Mutating a minibinder against a PID domain-containing protein

The starting design is a 66-residue minibinder that meets its target, a PID domain-containing protein, through two strands and two helices.

Target sequence: MADKELVVSLKDLPFAATVKYLGSQPAKGLWGMKHTRKPVDYLVSLAKNLPPNKVLPIVKLEINLQGLSFQDITNKKDKSPPVMFPIDEISYGVQDLVYTRVFSMIVVTDTDLKNGVPFVCHSFVCESRNQARQITYALAAAFQEYGRQSKLDDSGNKRKKFAIDLRTPEEQAEASEEETEA

Starting binder sequence: MKIKLQAVGIGFDRKTQEKVEDLMDELYEAFRRGDYKLAERLIEKIKEEVKKSGPKYFYLNVKVTN

A model of the two together, with the target as the first chain:
Amino acid sequence: MADKELVVSLKDLPFAATVKYLGSQPAKGLWGMKHTRKPVDYLVSLAKNLPPNKVLPIVKLEINLQGLSFQDITNKKDKSPPVMFPIDEISYGVQDLVYTRVFSMIVVTDTDLKNGVPFVCHSFVCESRNQARQITYALAAAFQEYGRQSKLDDSGNKRKKFAIDLRTPEEQAEASEEETEA
Amino acid sequence: MKIKLQAVGIGFDRKTQEKVEDLMDELYEAFRRGDYKLAERLIEKIKEEVKKSGPKYFYLNVKVTN
Repeated sequence: MADKELVVSLKDLPFAATVKYLGSQPAKGLWGMKHTRKPVDYLVSLAKNLPPNKVLPIVKLEINLQGLSFQDITNKKDKSPPVMFPIDEISYGVQDLVYTRVFSMIVVTDTDLKNGVPFVCHSFVCESRNQARQITYALAAAFQEYGRQSKLDDSGNKRKKFAIDLRTPEEQAEASEEETEA
Repeated sequence: MKIKLQAVGIGFDRKTQEKVEDLMDELYEAFRRGDYKLAERLIEKIKEEVKKSGPKYFYLNVKVTN
């Protein structure tokens, strides 16, 4: 029972949570805590220094097979429309190792990687570290299903997708072979 | 040319995560340069690091499109 509560899988999508939005900051790369460290530290610092009469926006965050969306619900009478990030525009998601209630993701807003593609880190303060982990699992499940549905590339060349799906050591004994080779 | 990479890791110790992240930066550069032989070697190195440390979960997907 308790172990199953911490893992969110494909069957649990769409996954929704009410969290606080820390904001967004430029990131220096597509993935990795090395690229979320400074954004998260800065955003947390801003949140800690908010004026006494200001609070972080409360958002309804949802992860489904199409991507991640969040909607500012701070003002119950005048809700903004949700902001939607398609699953193929999200490159990384992580429960922060320093601020364990913080979930962060890196979104790619420009696809021309030869000219310095802008990467944006979005960060959220969850109600608990367990919730932050659940959101991270939900994103992982969405990524996996997105990768599975895209198994046949319309290009037949060597630049096909590479996918690695590794689980716990106990589950990896008969792990699936890579679906593609370069 | 577009290169899309998606990764999620859960349960890494810090040292292993840093090493895997450095390898992923190298992997991105290898794909960007078209050095697919190096990319294959880097993928194998990432697999080795992940297997040694045993995170709860690791997913990496790379897509290259025109």

The binder's first strand pairs with the target's backbone at Ser91, and its second with target Phe162, Ile164 and Leu166. Its first helix lies against the target stretch from Leu30 to Lys34, while its second covers target Phe162 to Leu166. Every structure and effect on binding described here comes from computation, not experiment.

Each mutant is compared with the parent, the best design so far. Mutations are always in the binder, and target residues are labelled as such.

Q: What is the predicted binding verdict on Val50 to Leu with Val64 to Ile?

A: Indifferent, with no real change, so the parent stays. In the second helix, Leu50 loses valine's contact with target Leu166. On the second strand, Ile64 only grazes target Arg159 to Phe162. The binder shifts, gaining and losing contacts elsewhere, and these conservative swaps bring no net benefit.

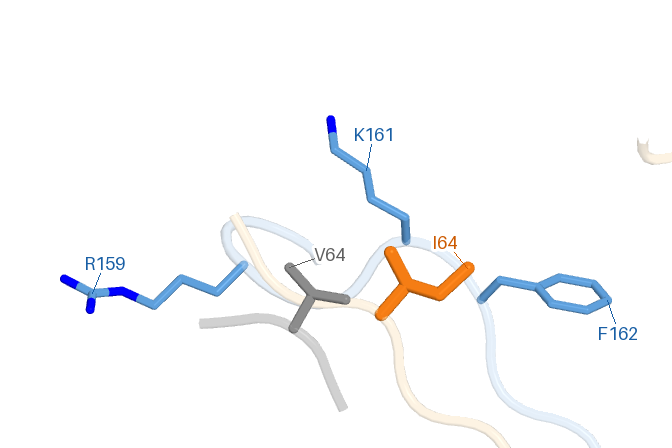
Val64 to Ile near target Arg159, Lys161 and Phe162, with the old side chain gray, the new one orange and target residues blue. In every panel, a dashed line is a polar contact in that particular model; the discussion ignores those that don't recur across predictions.

Q: Is the mutant with Gln6 to Asn and Ala7 to Val predicted to bind more strongly than the parent?

A: Yes, and it becomes the parent. On the first strand, the shorter Asn6 gives up target Tyr146 but hydrogen-bonds to the backbone of target Ile90 as well as Ile87. Val7 adds contacts with target Trp31 and Tyr92 and a backbone bond to target Gly93. Tighter strand pairing may explain the gain, though neither mutation is tested alone.

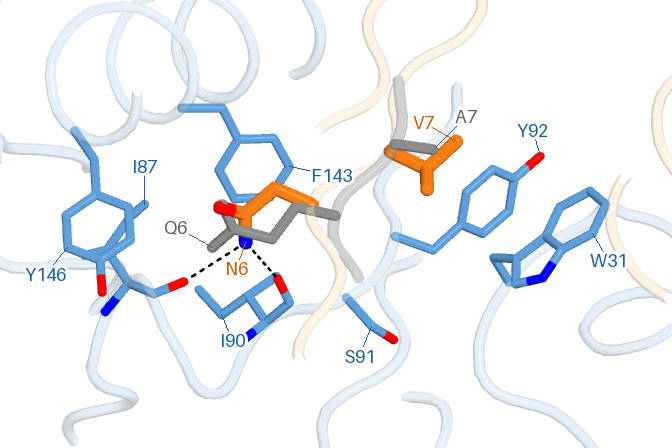
Gln6 to Asn and Ala7 to Val with target Trp31, Ile87, Ile90, Ser91 and Tyr92.

Q: Do Lys51 to Arg and Tyr59 to Asp hurt predicted binding?

A: Yes, they hurt it. Tyr59, on the second strand, rests against target Phe143, Gln144 and Asp165 and hydrogen-bonds to the backbone of the first. The small, charged aspartate makes only glancing contact, probably leaving that surface uncovered. Position 51 contributes little with either residue.

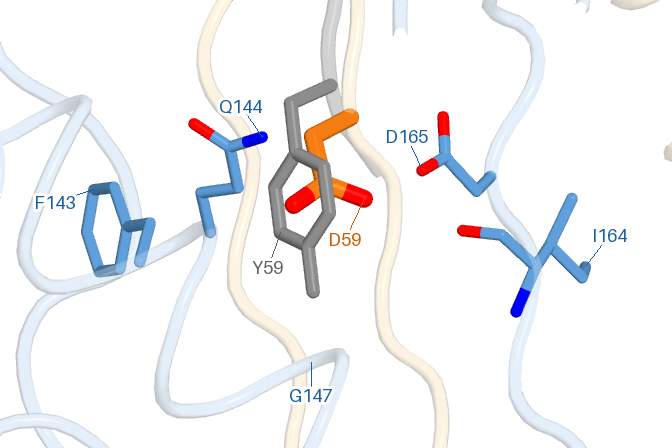
Tyr59 to Asp with target Phe143, Gln144, Ile164 and Asp165.

Q: In the model, do Ile10 to Phe and Glu21 to Phe help or hurt?

A: They hurt badly, and the complex cannot be reliably placed. In the parent, first-strand Ile10 touches target Thr136 and Tyr137, while Glu21 in the first helix hydrogen-bonds to the backbone of target Met33 and Lys34. A phenylalanine side chain cannot make those bonds, but this mutant alone cannot assign the blame.

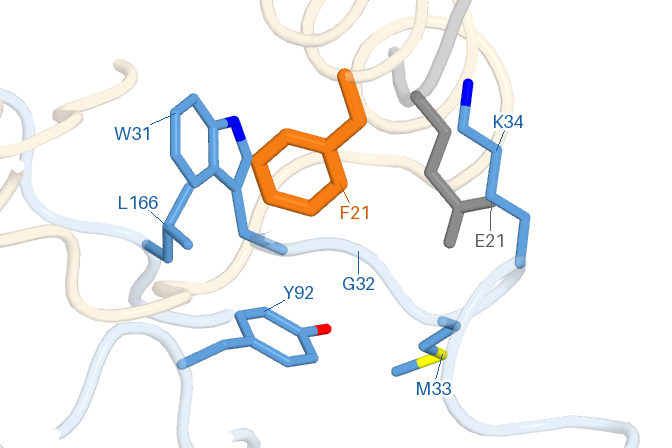
Glu21 to Phe with target Trp31, Gly32, Met33 and Lys34.

Q: Is Ile10 to Phe with Asn61 to Phe neutral for predicted binding?

A: No, it is beneficial, and both mutations carry forward. Asn61 only skims the target, whereas Phe61 reaches from the second strand to target Tyr146, Gly147, Ser150 and Ala163. A glycine leaves room on a helix surface, which the ring plausibly fills. Phe10 keeps target Tyr137 but loses Thr136. Its presence here points to Phe21 as the likelier trouble in the previous mutant.

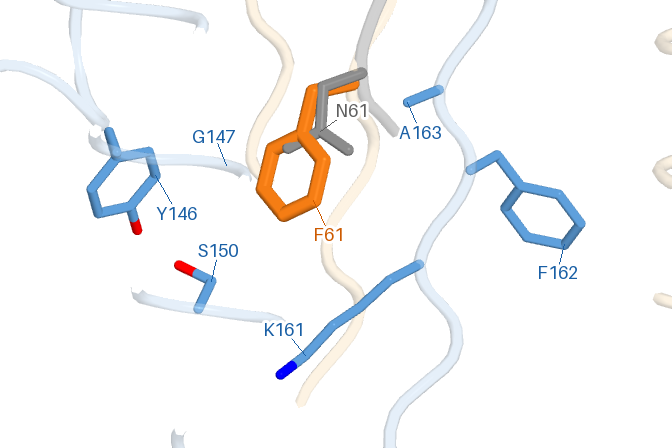
Asn61 to Phe with target Tyr146, Gly147, Ser150 and Ala163.

Q: Can Tyr28 to Gly with Phe58 to Met be regarded as beneficial for predicted engagement of the target?

A: No, it is very detrimental, leaving no trustworthy model of the complex. In the parent, Tyr28 leans on target Leu30 and Phe58 on target Leu166. Both rings disappear, and glycine may also destabilize the binder's first helix.

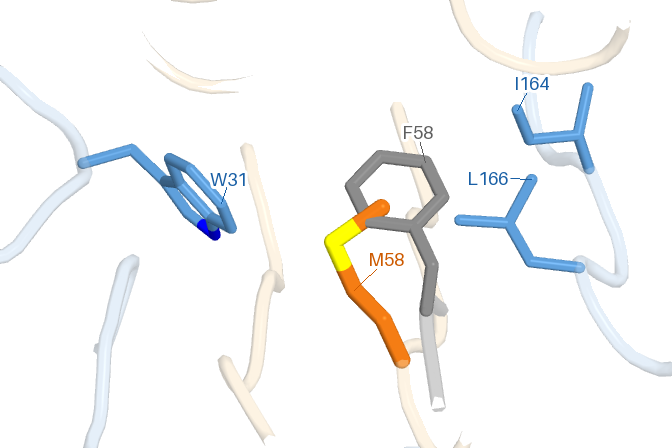
Phe58 to Met with target Trp31, Ile164 and Leu166.

Q: What is the computed verdict on Ile3 to Thr with Phe12 to Met?

A: Unfavorable, with much weaker binding. Neither original residue holds the target steadily, and the replacements only brush target Leu113 and Trp31, respectively. Binder Tyr57 loses its hydrogen bond to target Gln144, but the local contacts do not explain so large a drop.

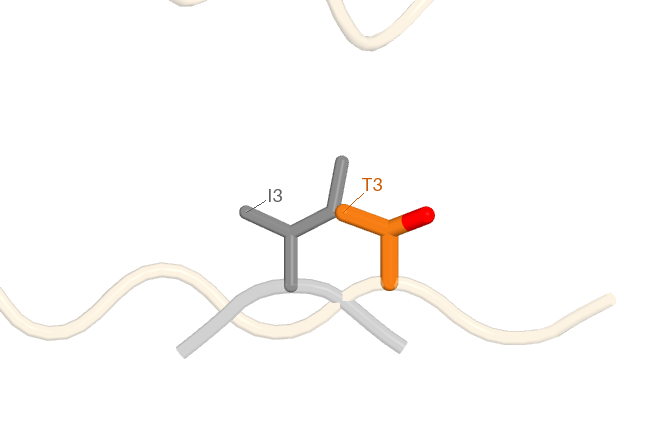
Ile3 to Thr, with no target residue close enough to be drawn.

Q: Is the mutant with Ile3 to Val and Tyr59 to Asn expected to bind more strongly than the parent?

A: No, far more weakly. Position 3 stays clear of the target, while Asn59 abandons target Phe143 and Gln144, and binder Tyr57 again loses its hydrogen bond. Asparagine is uncharged, so losing the ring may matter more at position 59 than aspartate's charge does.

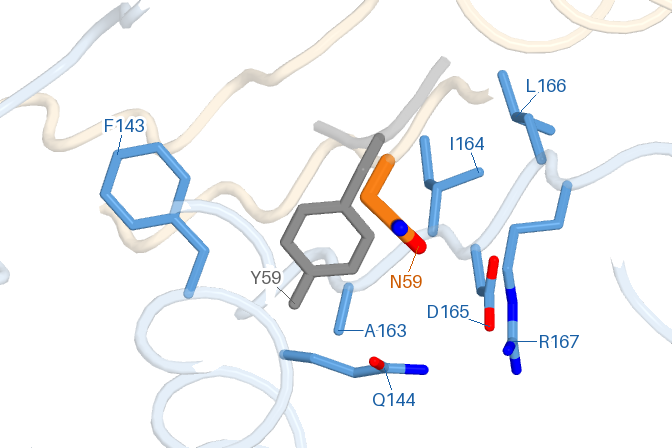
Tyr59 to Asn with target Phe143, Gln144, Ile164 and Asp165.

Q: Do Ile3 to Leu and Val64 to Arg hurt modelled binding?

A: Yes, they hurt it. Leu3 only grazes target Leu113, and Arg64 sits loosely near target Arg159, where like charges may repel. Elsewhere, binder Val7 loses its hold on target Tyr92 and Gly93, and binder Phe31 leaves target Phe162.

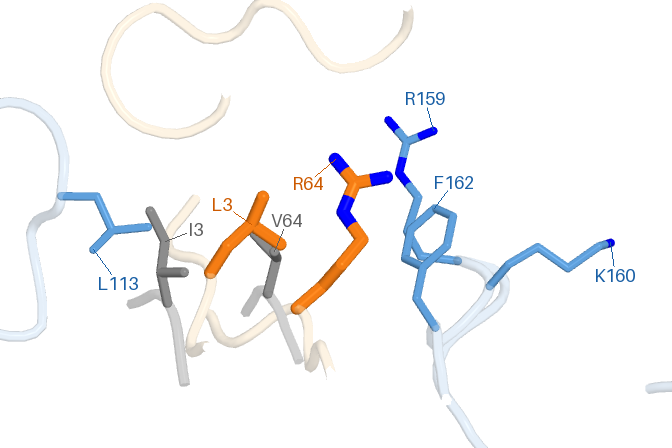
Val64 to Arg and Ile3 to Leu with target Leu113, Arg159, Lys160 and Phe162.

Q: Are Glu21 to Leu and Tyr59 to Trp predicted to help or hurt?

A: They hurt severely, and no dependable binding arrangement emerges. Leucine cannot replace the hydrogen bond from Glu21 to the backbone of target Met33. Tryptophan is aromatic but may fit poorly where tyrosine lies against target Phe143 and Gln144. Either could be responsible.

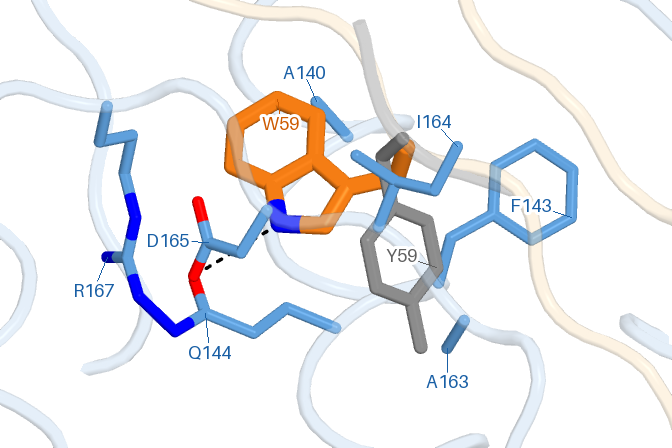
Tyr59 to Trp with target Ala140, Phe143, Gln144 and Asp165.

Q: Is Val7 to Asn with Val62 to Asp neutral for computed binding?

A: No, it is detrimental. Asn7 loses contact with target Trp31 and the backbone bonds to target Ser91 and Gly93. Asp62 forms a salt bridge with target Lys158, but the binder shifts and its Phe61 slips off target Tyr146 and Ser150. One new charge pair apparently cannot offset disrupted strand pairing.

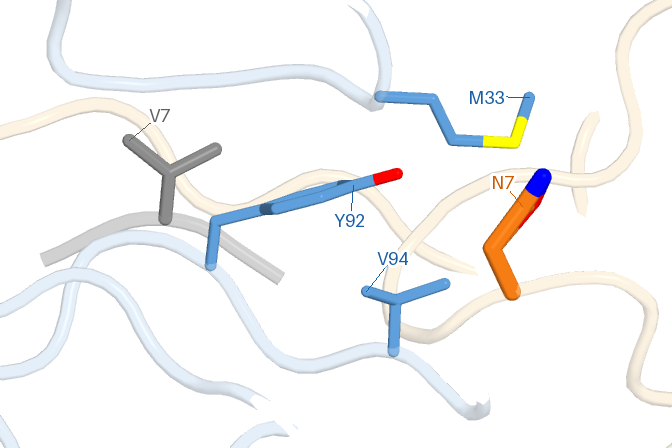
Val7 to Asn, with the old binder laid onto the new pose, near target Met33, Tyr92 and Val94.

Q: Can Val7 to Ala with Gly9 to Phe be regarded as beneficial in the prediction?

A: Yes, greatly so, and this mutant becomes the parent. Gly9 makes no lasting contact, but Phe9 nestles against target Trp31, Gly32 and Tyr92 and adds a backbone hydrogen bond to the last. Ala7 keeps target Trp31 and Ser91 while releasing Tyr92 and Gly93. The new ring probably fills an empty aromatic niche, perhaps with alanine making room.

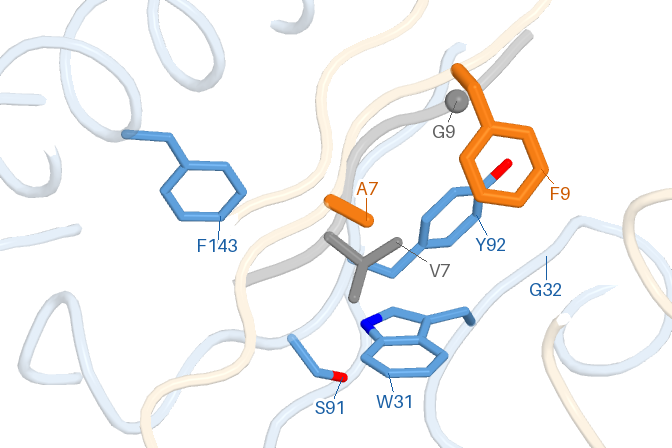
Val7 to Ala and Gly9 to Phe with target Trp31, Gly32, Ser91 and Tyr92.

Q: What is the predicted verdict on Phe10 to Ile with Tyr28 to Trp?

A: Unfavorable, with much weaker binding. Both positions keep their partners: target Arg133, Thr136 and Tyr137 for position 10, and target Leu30, Leu113 and Phe119 for position 28. However, binder Phe9 loses target Trp31, Gly32 and its backbone hydrogen bond, suggesting that the damage is indirect.

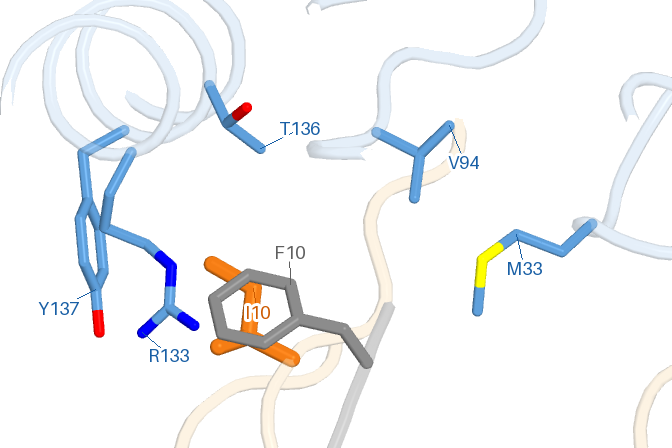
Phe10 to Ile with target Arg133, Thr136 and Tyr137.

Q: Is the mutant with Arg32 to Phe and Lys56 to His a stronger predicted binder than the parent?

A: No, it is far weaker. In the first helix, Phe32 keeps target Leu113 and adds Lys114. On the second strand, His56 loses lysine's contact with target Asp3, and perhaps a charge attraction with it. Binder Tyr59 also leaves target Arg167. These changes only partly explain the drop.

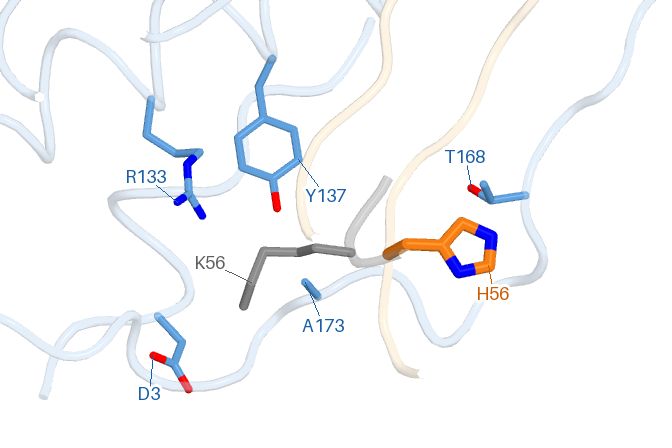
Lys56 to His with target Asp3, Arg133, Tyr137 and Thr168.

Q: Are Leu5 to Tyr and Leu27 to Met expected to hurt binding?

A: No, binding is essentially unchanged, and the parent stays. First-strand Tyr5 still meets target Leu30 and Trp31, and first-helix Met27 still meets target Trp31. Binder Phe9 loses a backbone bond while binder Ala7 gains one. This greasy patch seems to accept more than one hydrophobic shape.

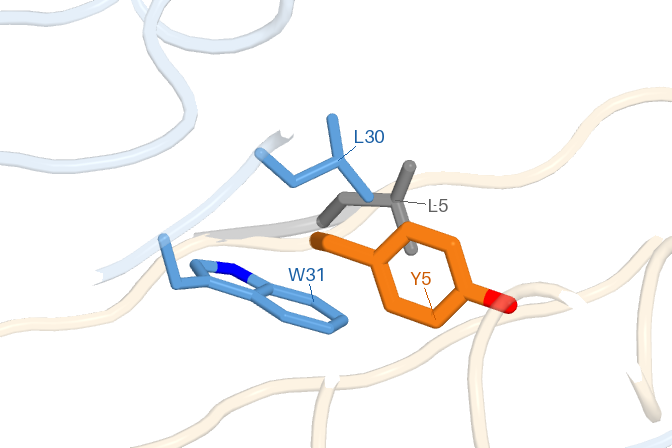
Leu5 to Tyr with target Leu30 and Trp31.

Q: By the computation, do Arg32 to Trp and Glu40 to Met help or hurt?

A: They hurt greatly. Trp32 still touches target Leu113, and Met40, in the second helix, still touches target Phe162, so the added hydrophobicity finds no new partners. Binder Asp25 and Leu27 lose close contact with target Lys34 and Trp31, respectively, hinting at a disturbed first helix, though the cause is unclear.

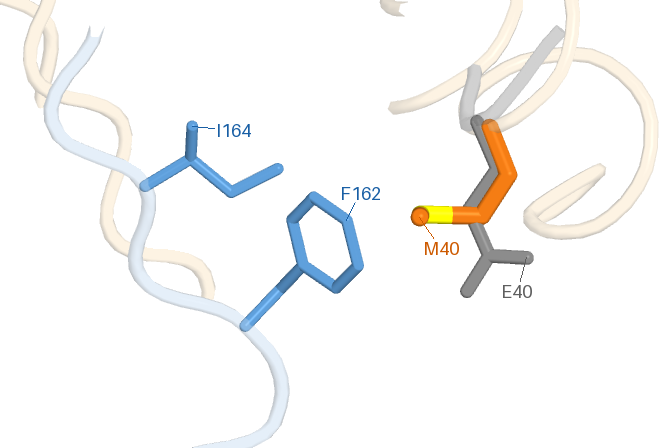
Glu40 to Met with target Phe162 and Ile164.

The best design is the parent that emerges from Val7 to Ala with Gly9 to Phe. It is predicted to bind far better than the start, with a confidently modelled interface. Its net mutations are Gln6 to Asn, Gly9 to Phe, Ile10 to Phe and Asn61 to Phe.

Final binder sequence: MKIKLNAVFFGFDRKTQEKVEDLMDELYEAFRRGDYKLAERLIEKIKEEVKKSGPKYFYLFVKVTN

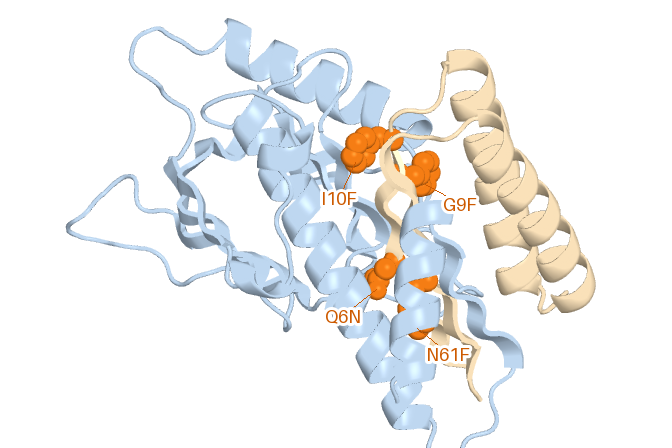
The whole final complex, with the target pale blue, the binder pale orange and side chains that differ from the start as orange spheres.

The predictions favor a binder that pairs one strand with target Ser91 and Tyr92 and another with the target stretch from Lys161 to Thr168. Aromatic rings suit binder position 9 beside target Trp31 and Tyr92, position 10 beside target Tyr137, and position 61 over target Gly147. Position 7 suits a small nonpolar residue, and positions 5 and 27 accept varied hydrophobic ones.

Polar anchors matter too: binder Asn6 and Glu21 bond to the target's backbone, while binder Asp22 and Asp25 pair with target Lys34. Because mutations come in pairs, individual roles remain inferences, but the predictions favor keeping tyrosine at binder positions 28 and 59. They disfavor hydrophobic replacements for binder Glu21, large rings in place of binder Arg32, and new contacts bought at the cost of strand pairing.